Biochemist: The target is a salivary lipocalin from Rhipicephalinae ticks: MIKFAAFFLLCSIIVNSQVDDFFAGCVEKPEDEQKPGDCIIAPKRWLSSNTYRYFAHQALENDTIQPDYGNLNTLFEVTRGAAQLSEGIIIRLQFTTVESVCNNSVTYTEKDCPPLGTEVNGQCRALFRYYGYLRLEEASCNPIPEE

The starting design is a 94-residue minibinder: EEEEVTVIIIVYGTAKELYEFALDFVEQARELGIETDAEFKVEEVEGENKYKLKIIFNIPLDDGEEEEIVEDEGITFKIDKKKKTITVTIYYEN

Folding the sequences together gives this model.
């Protein structure tokens, strides 16, 4: 009987430990220790680059991460990123959003949907794989908690 | 078919330099409308922190190109019309 309780506790721990870590397997390394093939955590300068901003805007073109009501969201800031260079490149990023001028009846584009203000309203993450074409493989957004 | 050329980009540098080049390549390829299979190959060339990145993709080719070799501060272009290839070699300096 006691062993059954321990078994259920272990199952709960296993289930909880199976929660996806979006940056799992990516490491922070000094530049002289980095090797191609590693998933490396993007340094700060990459996050503000046109390249990572481009990826964030590409993710926002996906209707599934845009709100069902109100205006579409646009990029505020890329906050985390990672890259893995192998037989192509796998790109992970985390970014924040603000409300844009576009209502949700149109398709998002960076050019047409500039921000309305600076009030951050969400946090998103996206995974891209470039192998032939840049493919968005995962994207999700959650409201920013009130704090 | 006959209007495609294979581009081979070879970059020599540190892992950092190769990551930065590859990320920029993905953005630039999209902006330039290069929607073809791209193959990435990475090899260790010298001991510590020296690597070779090879990116291979196809693009449409305009007529009239002649074979030439151009060199400018660690960048070499080689055009082979017979094989329909363009090879760009880049050496990052120390």
């Amino acid at each position: 009987m006691i062993k059954f309780a321990a078994f259920f506790l272990l199952c709960s721990i296993i289930v909880n430990s199976q929660v996806d870590d979006f940056f799992a397997g990516c490491v922070e390394k000094p530049e002289d220790e980095q090797k191609p093939g590693d998933c490396i955590i993007a340094p700060k300068r990459w996050l503000s680059s046109n390249t990572y901003r481009y990826f964030a805007h590409q993710a926002l073109e996906n209707d599934t991460i845009q709100p069902d009501y109100g205006n579409l969201n646009t990029l505020f800031e890329v906050t985390r990123g990672a890259a893995q260079l192998s037989e192509g490149i796998i790109i992970r990023l985390q970014f924040t959003t603000v409300e844009s001028v576009c209502n949700n009846s149109v398709t998002y584009t960076e050019k047409d949907c500039p921000p309305l203000g600076t009030e951050v309203n969400g946090q998103c993450r996206a995974l891209f794989r470039y192998y032939g074409y840049l493919r968005l493989e995962e994207a999700s957004c959650n409201p920013i908690p009130e704090e | 078919e006959e209007e495609e050329v294979t581009v081979i980009i070879i970059v020599y540098g540190t892992a950092k330099e190769l990551y930065e080049f590859a990320l920029d390549f993905v953005e630039q390829a999209r902006e330039l409308g290069i929607e073809t299979d791209a193959e990435f190959k990475v090899e260790e060339v010298e001991g510590e922190n020296k690597y070779k990145l090879k990116i291979i993709f196809n693009i449409p080719l305009d007529d009239g190109e002649e074979e030439e070799i151009v060199e400018d501060e660690g960048i070499t272009f080689k055009i082979d019309k017979k094989k329909k290839t363009i090879t760009v070699t880049i050496y990052y300096e120390n």

Where do they meet?

Structural biologist: The binder's first helix and neighboring strands cover a largely hydrophobic target surface that includes P36, W46, F55, L85 and Y130, bordered by charged E31 and R45. All structures and binding effects here are computed predictions, with no measurements behind them.

Biochemist: How does E27F/N49H/Y51Q rate as a change to the binder?

Structural biologist: Harmful to predicted binding, so the starting design remains the incumbent. Binder E27 originally hydrogen-bonds to target T51, N49 to the target's D32 backbone, and Y51 rests on target P36. The candidate cannot be placed reliably, leaving it unclear which mutation does the damage.

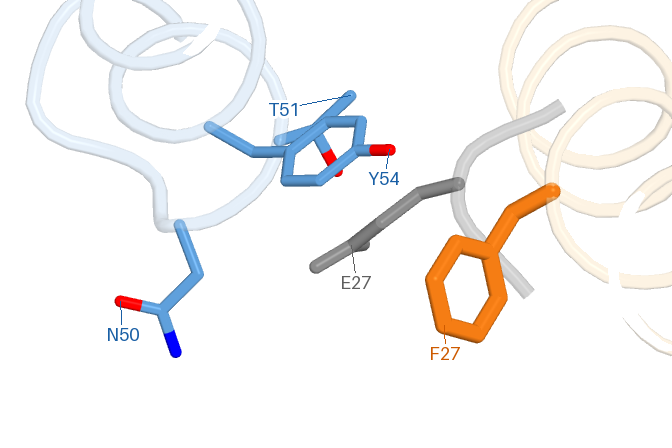
E27F is shown with the old side chain gray, the new one orange, and target N50, T51 and Y54 blue. These views use one predicted model apiece and draw its polar contacts as dashes; only those that persist from model to model count as bonds in the text.

Biochemist: Does Y19L/E68I cost us any binding?

Structural biologist: No, it brings a large predicted gain and becomes the incumbent. In the first helix, L19 gives up tyrosine's hydrogen bonds to the target's K35 and D38 backbone and its contact with P36, but still nestles against target I40, W46, A83, Q84 and L85. This mostly nonpolar hollow may prefer a side chain with no hydroxyl to bury. Binder loop position 68 makes no lasting contact, though its contribution cannot be separated.

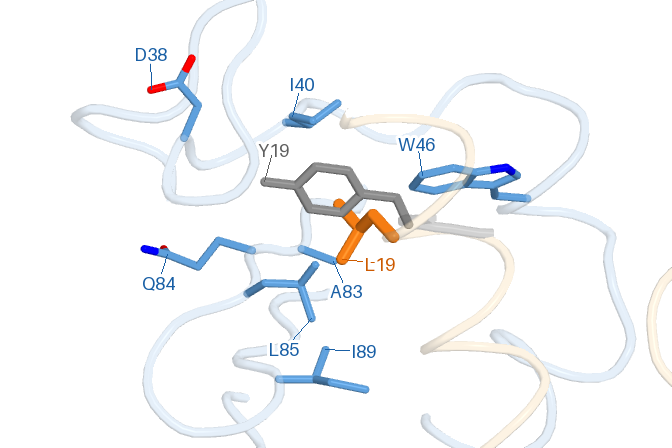
Y19L is shown among target D38, I40, W46, A83 and L85.

Biochemist: Rank E4L/D37E/N58E/F77V against the incumbent. Which binds more strongly?

Structural biologist: The candidate is predicted to, and it takes over. Binder loop residue 37 only grazes target Y131 and Y133 with either acid, and the three strand positions have no steady partner on the target. The contacts do not explain the gain.

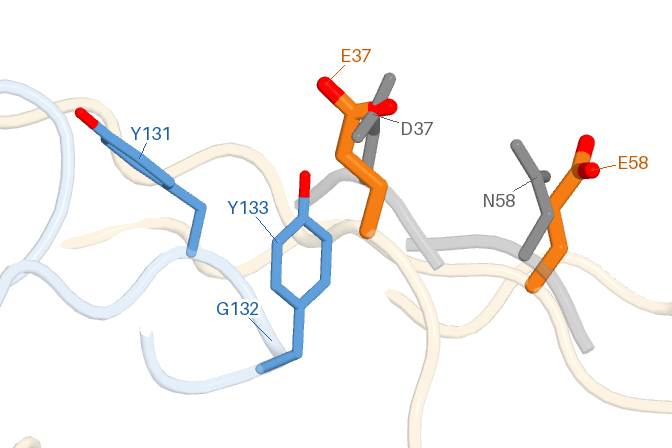
D37E/N58E is shown with target Y131, G132 and Y133.

Biochemist: Is the interaction likely to be reinforced by L19Y/E31K/E39K/N49G?

Structural biologist: No, it is predicted to be undermined, so we keep the incumbent. Y19 recovers its hydrogen bonds to the target backbone, and binder K31 reaches target Y54. Binder G49 loses touch with target D32, while position 39 stays unengaged. This fits a preference for leucine over tyrosine at 19, though the other mutations could contribute.

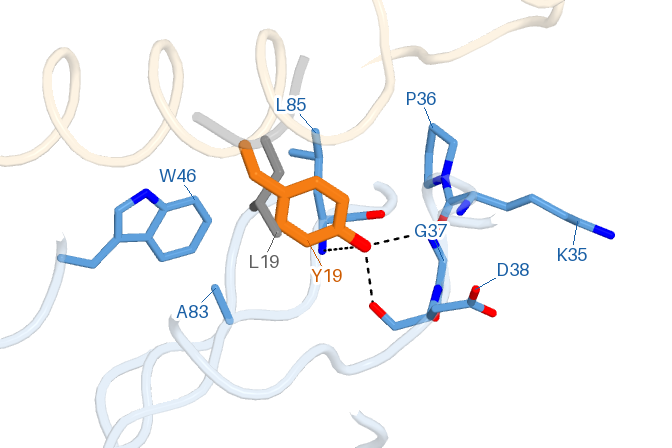
L19Y is shown with target K35, P36, D38, W46 and L85.

Biochemist: Could A29M/K54T give the binder a tighter hold?

Structural biologist: Yes, the modelled hold is tighter, and both mutations carry forward. Helix residue 29 merely brushes target Y130 before and after, and strand residue 54 has no stable contact. A backbone hydrogen bond appears between binder T36 and target G132, so the benefit may come indirectly from that loop settling.

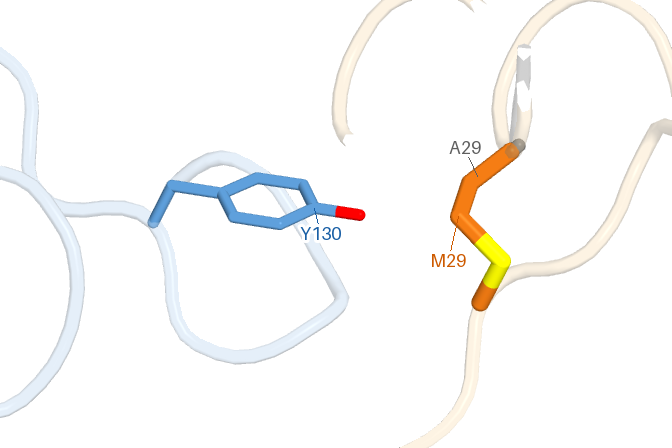
A29M is shown beside target Y130.

Biochemist: With Q28F/D63F/V70P, does the binder become less sticky toward the target?

Structural biologist: No, it is predicted to be stickier, making this the incumbent. Neither helix position 28 nor loop positions 63 and 70 steadily touch the target in either design. Proline might stiffen its loop, but the contacts offer no explanation.

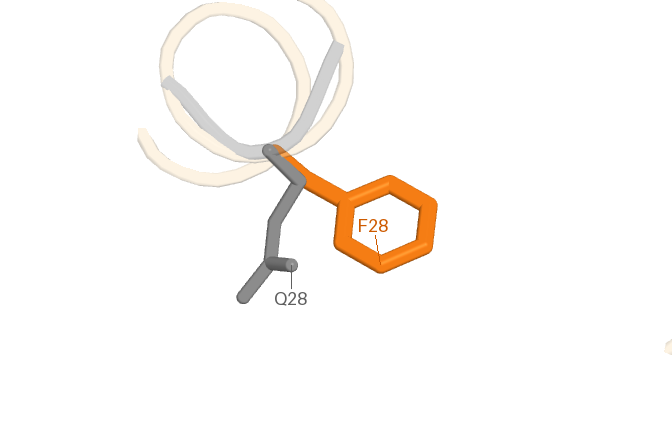
Q28F is shown with no target residue near enough to draw.

Biochemist: How would you rate E17M/Y51R/L53E?

Structural biologist: Very harmful, by prediction. M17 removes a negative charge near target E31, but the strand mutations put charges where binder Y51 and L53 cover target P36 and L85. Those nonpolar partners probably suit charged groups poorly, although the candidate has no dependable bound structure to confirm it.

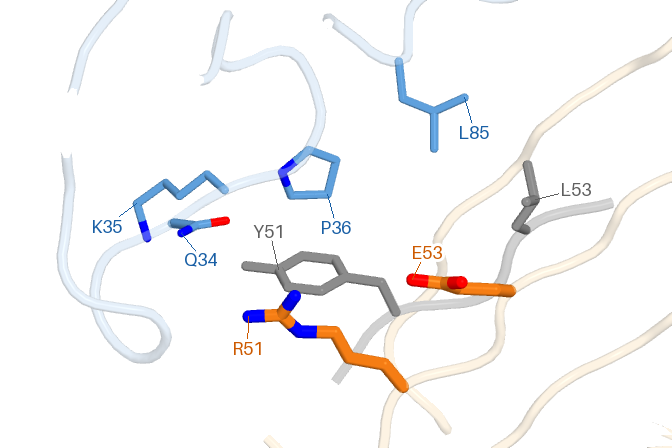
Y51R/L53E is overlaid on the earlier design's pose, with target Q34, K35, P36 and L85.

Biochemist: Is there a binding cost to E20R/L23F/R30N/E37R?

Structural biologist: Yes, a large computed loss. Reversing the charge at helix position 20 breaks its salt bridge with target R45. Binder F23 leaves target W46 and A83 for a patch around Y52 and F55, and binder L19 also loses target W46. N30 hydrogen-bonds to target Y54, while binder R37 stays peripheral. The broken charge pair and shifted packing are plausible causes, neither tested alone.

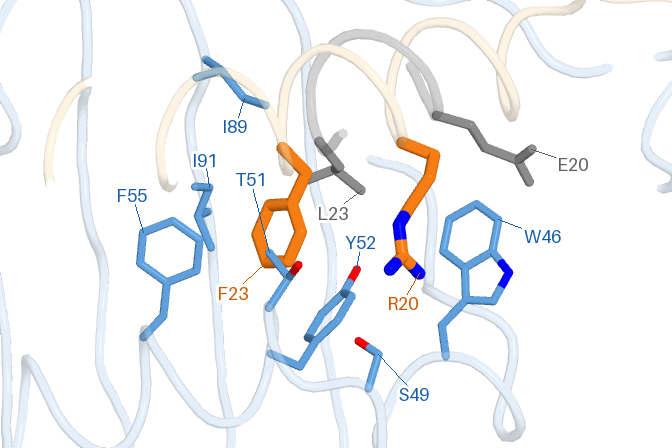
E20R/L23F is shown with target W46, T51, Y52, F55 and I89.

Biochemist: Which binds more strongly, A15F/L23N/T36H/F40G or the incumbent?

Structural biologist: The incumbent, by a wide predicted margin. Its A15 tucks against target Q34, K35 and P36, its L23 meets target W46, and its F40 lies across target G88, I89, Y130 and Y131. Its T36 bonds through the backbone to target G132. No trustworthy placement emerges for the candidate, but crowding at 15, polarity at 23 and a missing ring at 40 could each hurt.

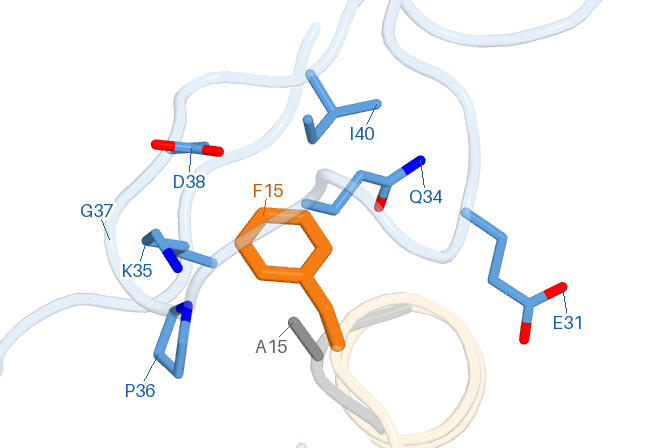
A15F is overlaid on the earlier design's pose, near target Q34, K35 and P36.

Biochemist: Should we expect A15L/L18I/L23S/M29W to reinforce the interaction?

Structural biologist: No, it is expected to be much weaker. Binder positions 18 and 29 only skim target L85 and Y130 in the incumbent, and how the candidate docks is uncertain. Again, position 15 grows while 23 turns polar, so both are suspects.

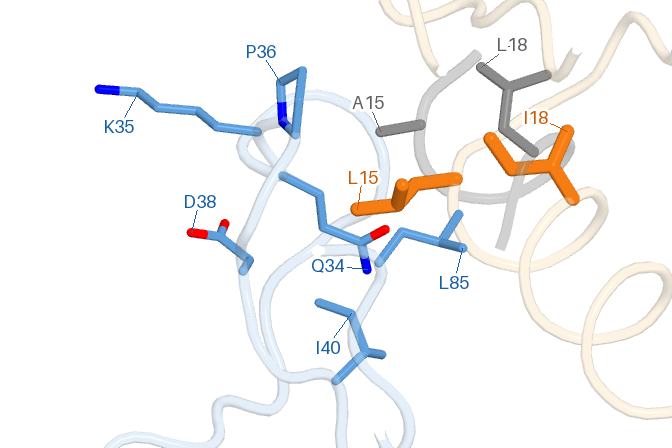
A15L/L18I is shown with target Q34, K35, P36, I40 and L85.

Biochemist: Could R30V/I34L tighten the hold?

Structural biologist: No, the predicted hold is far looser. In the helix, V30 keeps arginine's partner, target Y54, and adds target L134. Binder loop residue 34 hardly reaches target G132 either way. The contacts leave this loss unexplained, though valine's branching generally suits helices poorly.

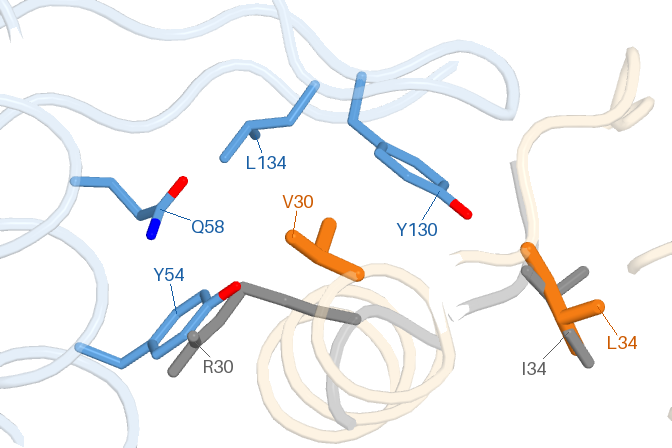
R30V/I34L is shown with target Y54, Q58, Y130 and L134, the old binder overlaid on the new pose.

Biochemist: Does K16Y/L19F make the binder less sticky?

Structural biologist: No, it is predicted to be about equally sticky, and the incumbent stays. Y16 replaces a like-charge encounter with target R45 with a hydrogen bond. F19 keeps leucine's partners and adds target K35 and P36. The hollow seems able to accept a ring, although the two mutations could be offsetting each other.

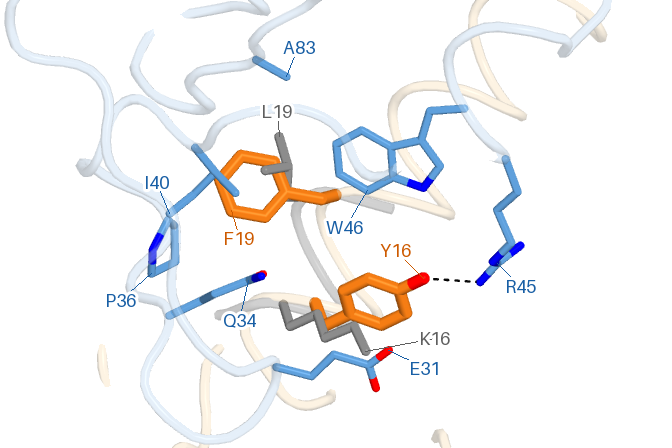
K16Y/L19F is shown with target E31, P36, I40, R45 and W46.

Biochemist: What is your rating of R30N/A38R?

Structural biologist: Harmful to modelled binding. N30 trades packing against target Y54 for hydrogen bonds to it and target Q58. R38 loses alanine's backbone hydrogen bond to target Y131, and binder L53 parts from target L85. The new polar contacts apparently do not repay those losses.

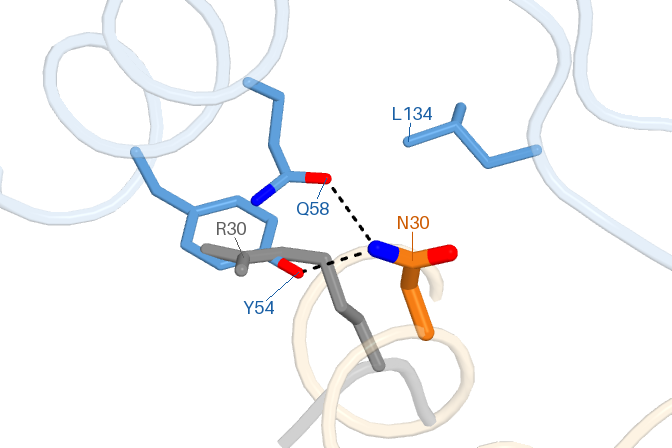
R30N is shown with target Y54, Q58 and L134, the old binder overlaid on the new pose.

Biochemist: Do we give up any binding with F25L/R30K/V42R?

Structural biologist: Yes, a great deal, according to the prediction. L25 scarcely reaches target Y130, where phenylalanine makes steady contact, while K30 still meets target Y54. On the strand, R42 retains valine's partners and hydrogen-bonds to the target's L85 and S86 backbone. Lost aromatic packing or a charge beside nonpolar residues may outweigh those bonds.

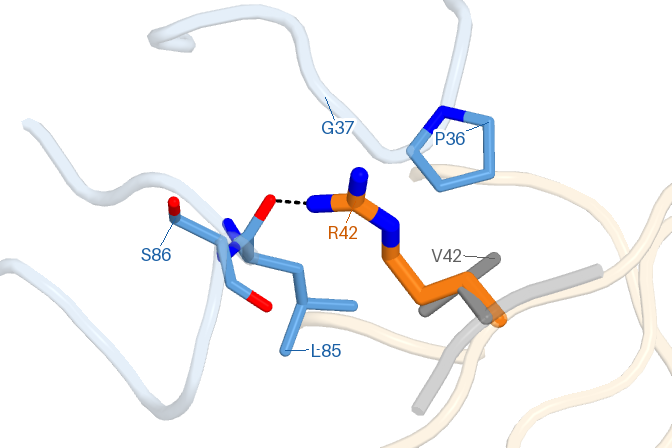
V42R is shown with target P36, G37, L85 and S86.

Biochemist: How does A15I/A38R rank against the incumbent?

Structural biologist: The incumbent is predicted to bind far more strongly. I15 meets the same target residues as alanine, Q34 through P36. R38 hydrogen-bonds to target Y130 but again loses the backbone bond to target Y131, and binder L53 again leaves target L85. Every candidate enlarging residue 15 fares much worse, which suggests limited room, though each carries other mutations.

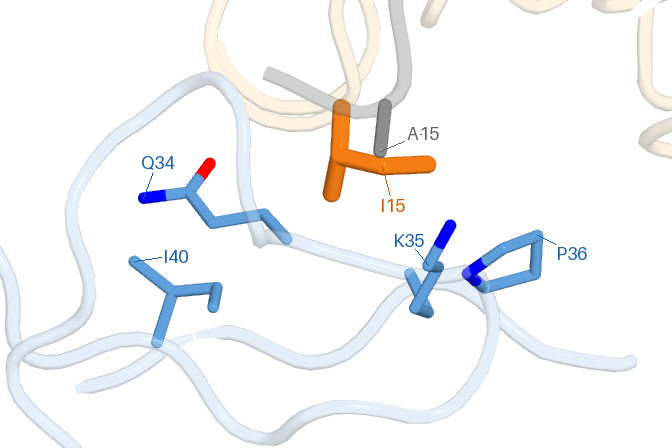
A15I is shown with target Q34, K35, P36 and I40.

Biochemist: Which design comes out best overall?

Structural biologist: The one carrying E4L/Y19L/Q28F/A29M/D37E/K54T/N58E/D63F/E68I/V70P/F77V. It has a confidently modelled interface and is predicted to bind far better than the start: EEELVTVIIIVYGTAKELLEFALDFVEFMRELGIETEAEFKVEEVEGENKYKLTIIFEIPLDFGEEEIIPEDEGITVKIDKKKKTITVTIYYEN

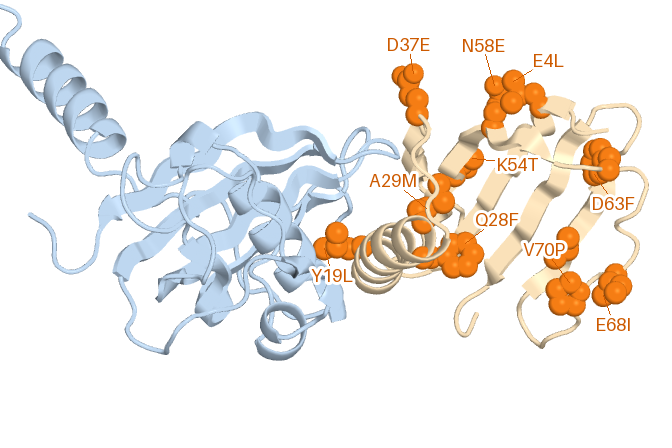
The final complex shows the target in pale blue and the binder in pale orange, with side chains that differ from the start as orange spheres.

Biochemist: So what does this target want from a binder?

Structural biologist: The predictions favor a hydrophobic helix face: small A15 against target Q34 to P36, leucine or perhaps phenylalanine at 19 in the hollow by target I40 and W46, L23 on target W46, and F25 and V26 on target Y130. At its margins, they favor E20 paired with target R45 and R30 lying against target Y54. From the binder's strands, F40 covers target I89 and Y130, while V42, Y51 and L53 shield the target's P36 and L85 patch. The binder's T36 and A38 backbone pairs with target G132 and Y131.

They argue against bulk at binder position 15, polar residues at 23, charge reversal at 20, replacing R30, arginine at 38, shrinking F25 or F40, and charges at 42, 51 or 53. These are inferences from grouped mutations, and some gains involve residues outside the interface. Still, added hydrogen bonds repeatedly fail to improve predicted binding, so the predictions favor preserving the nonpolar fit first.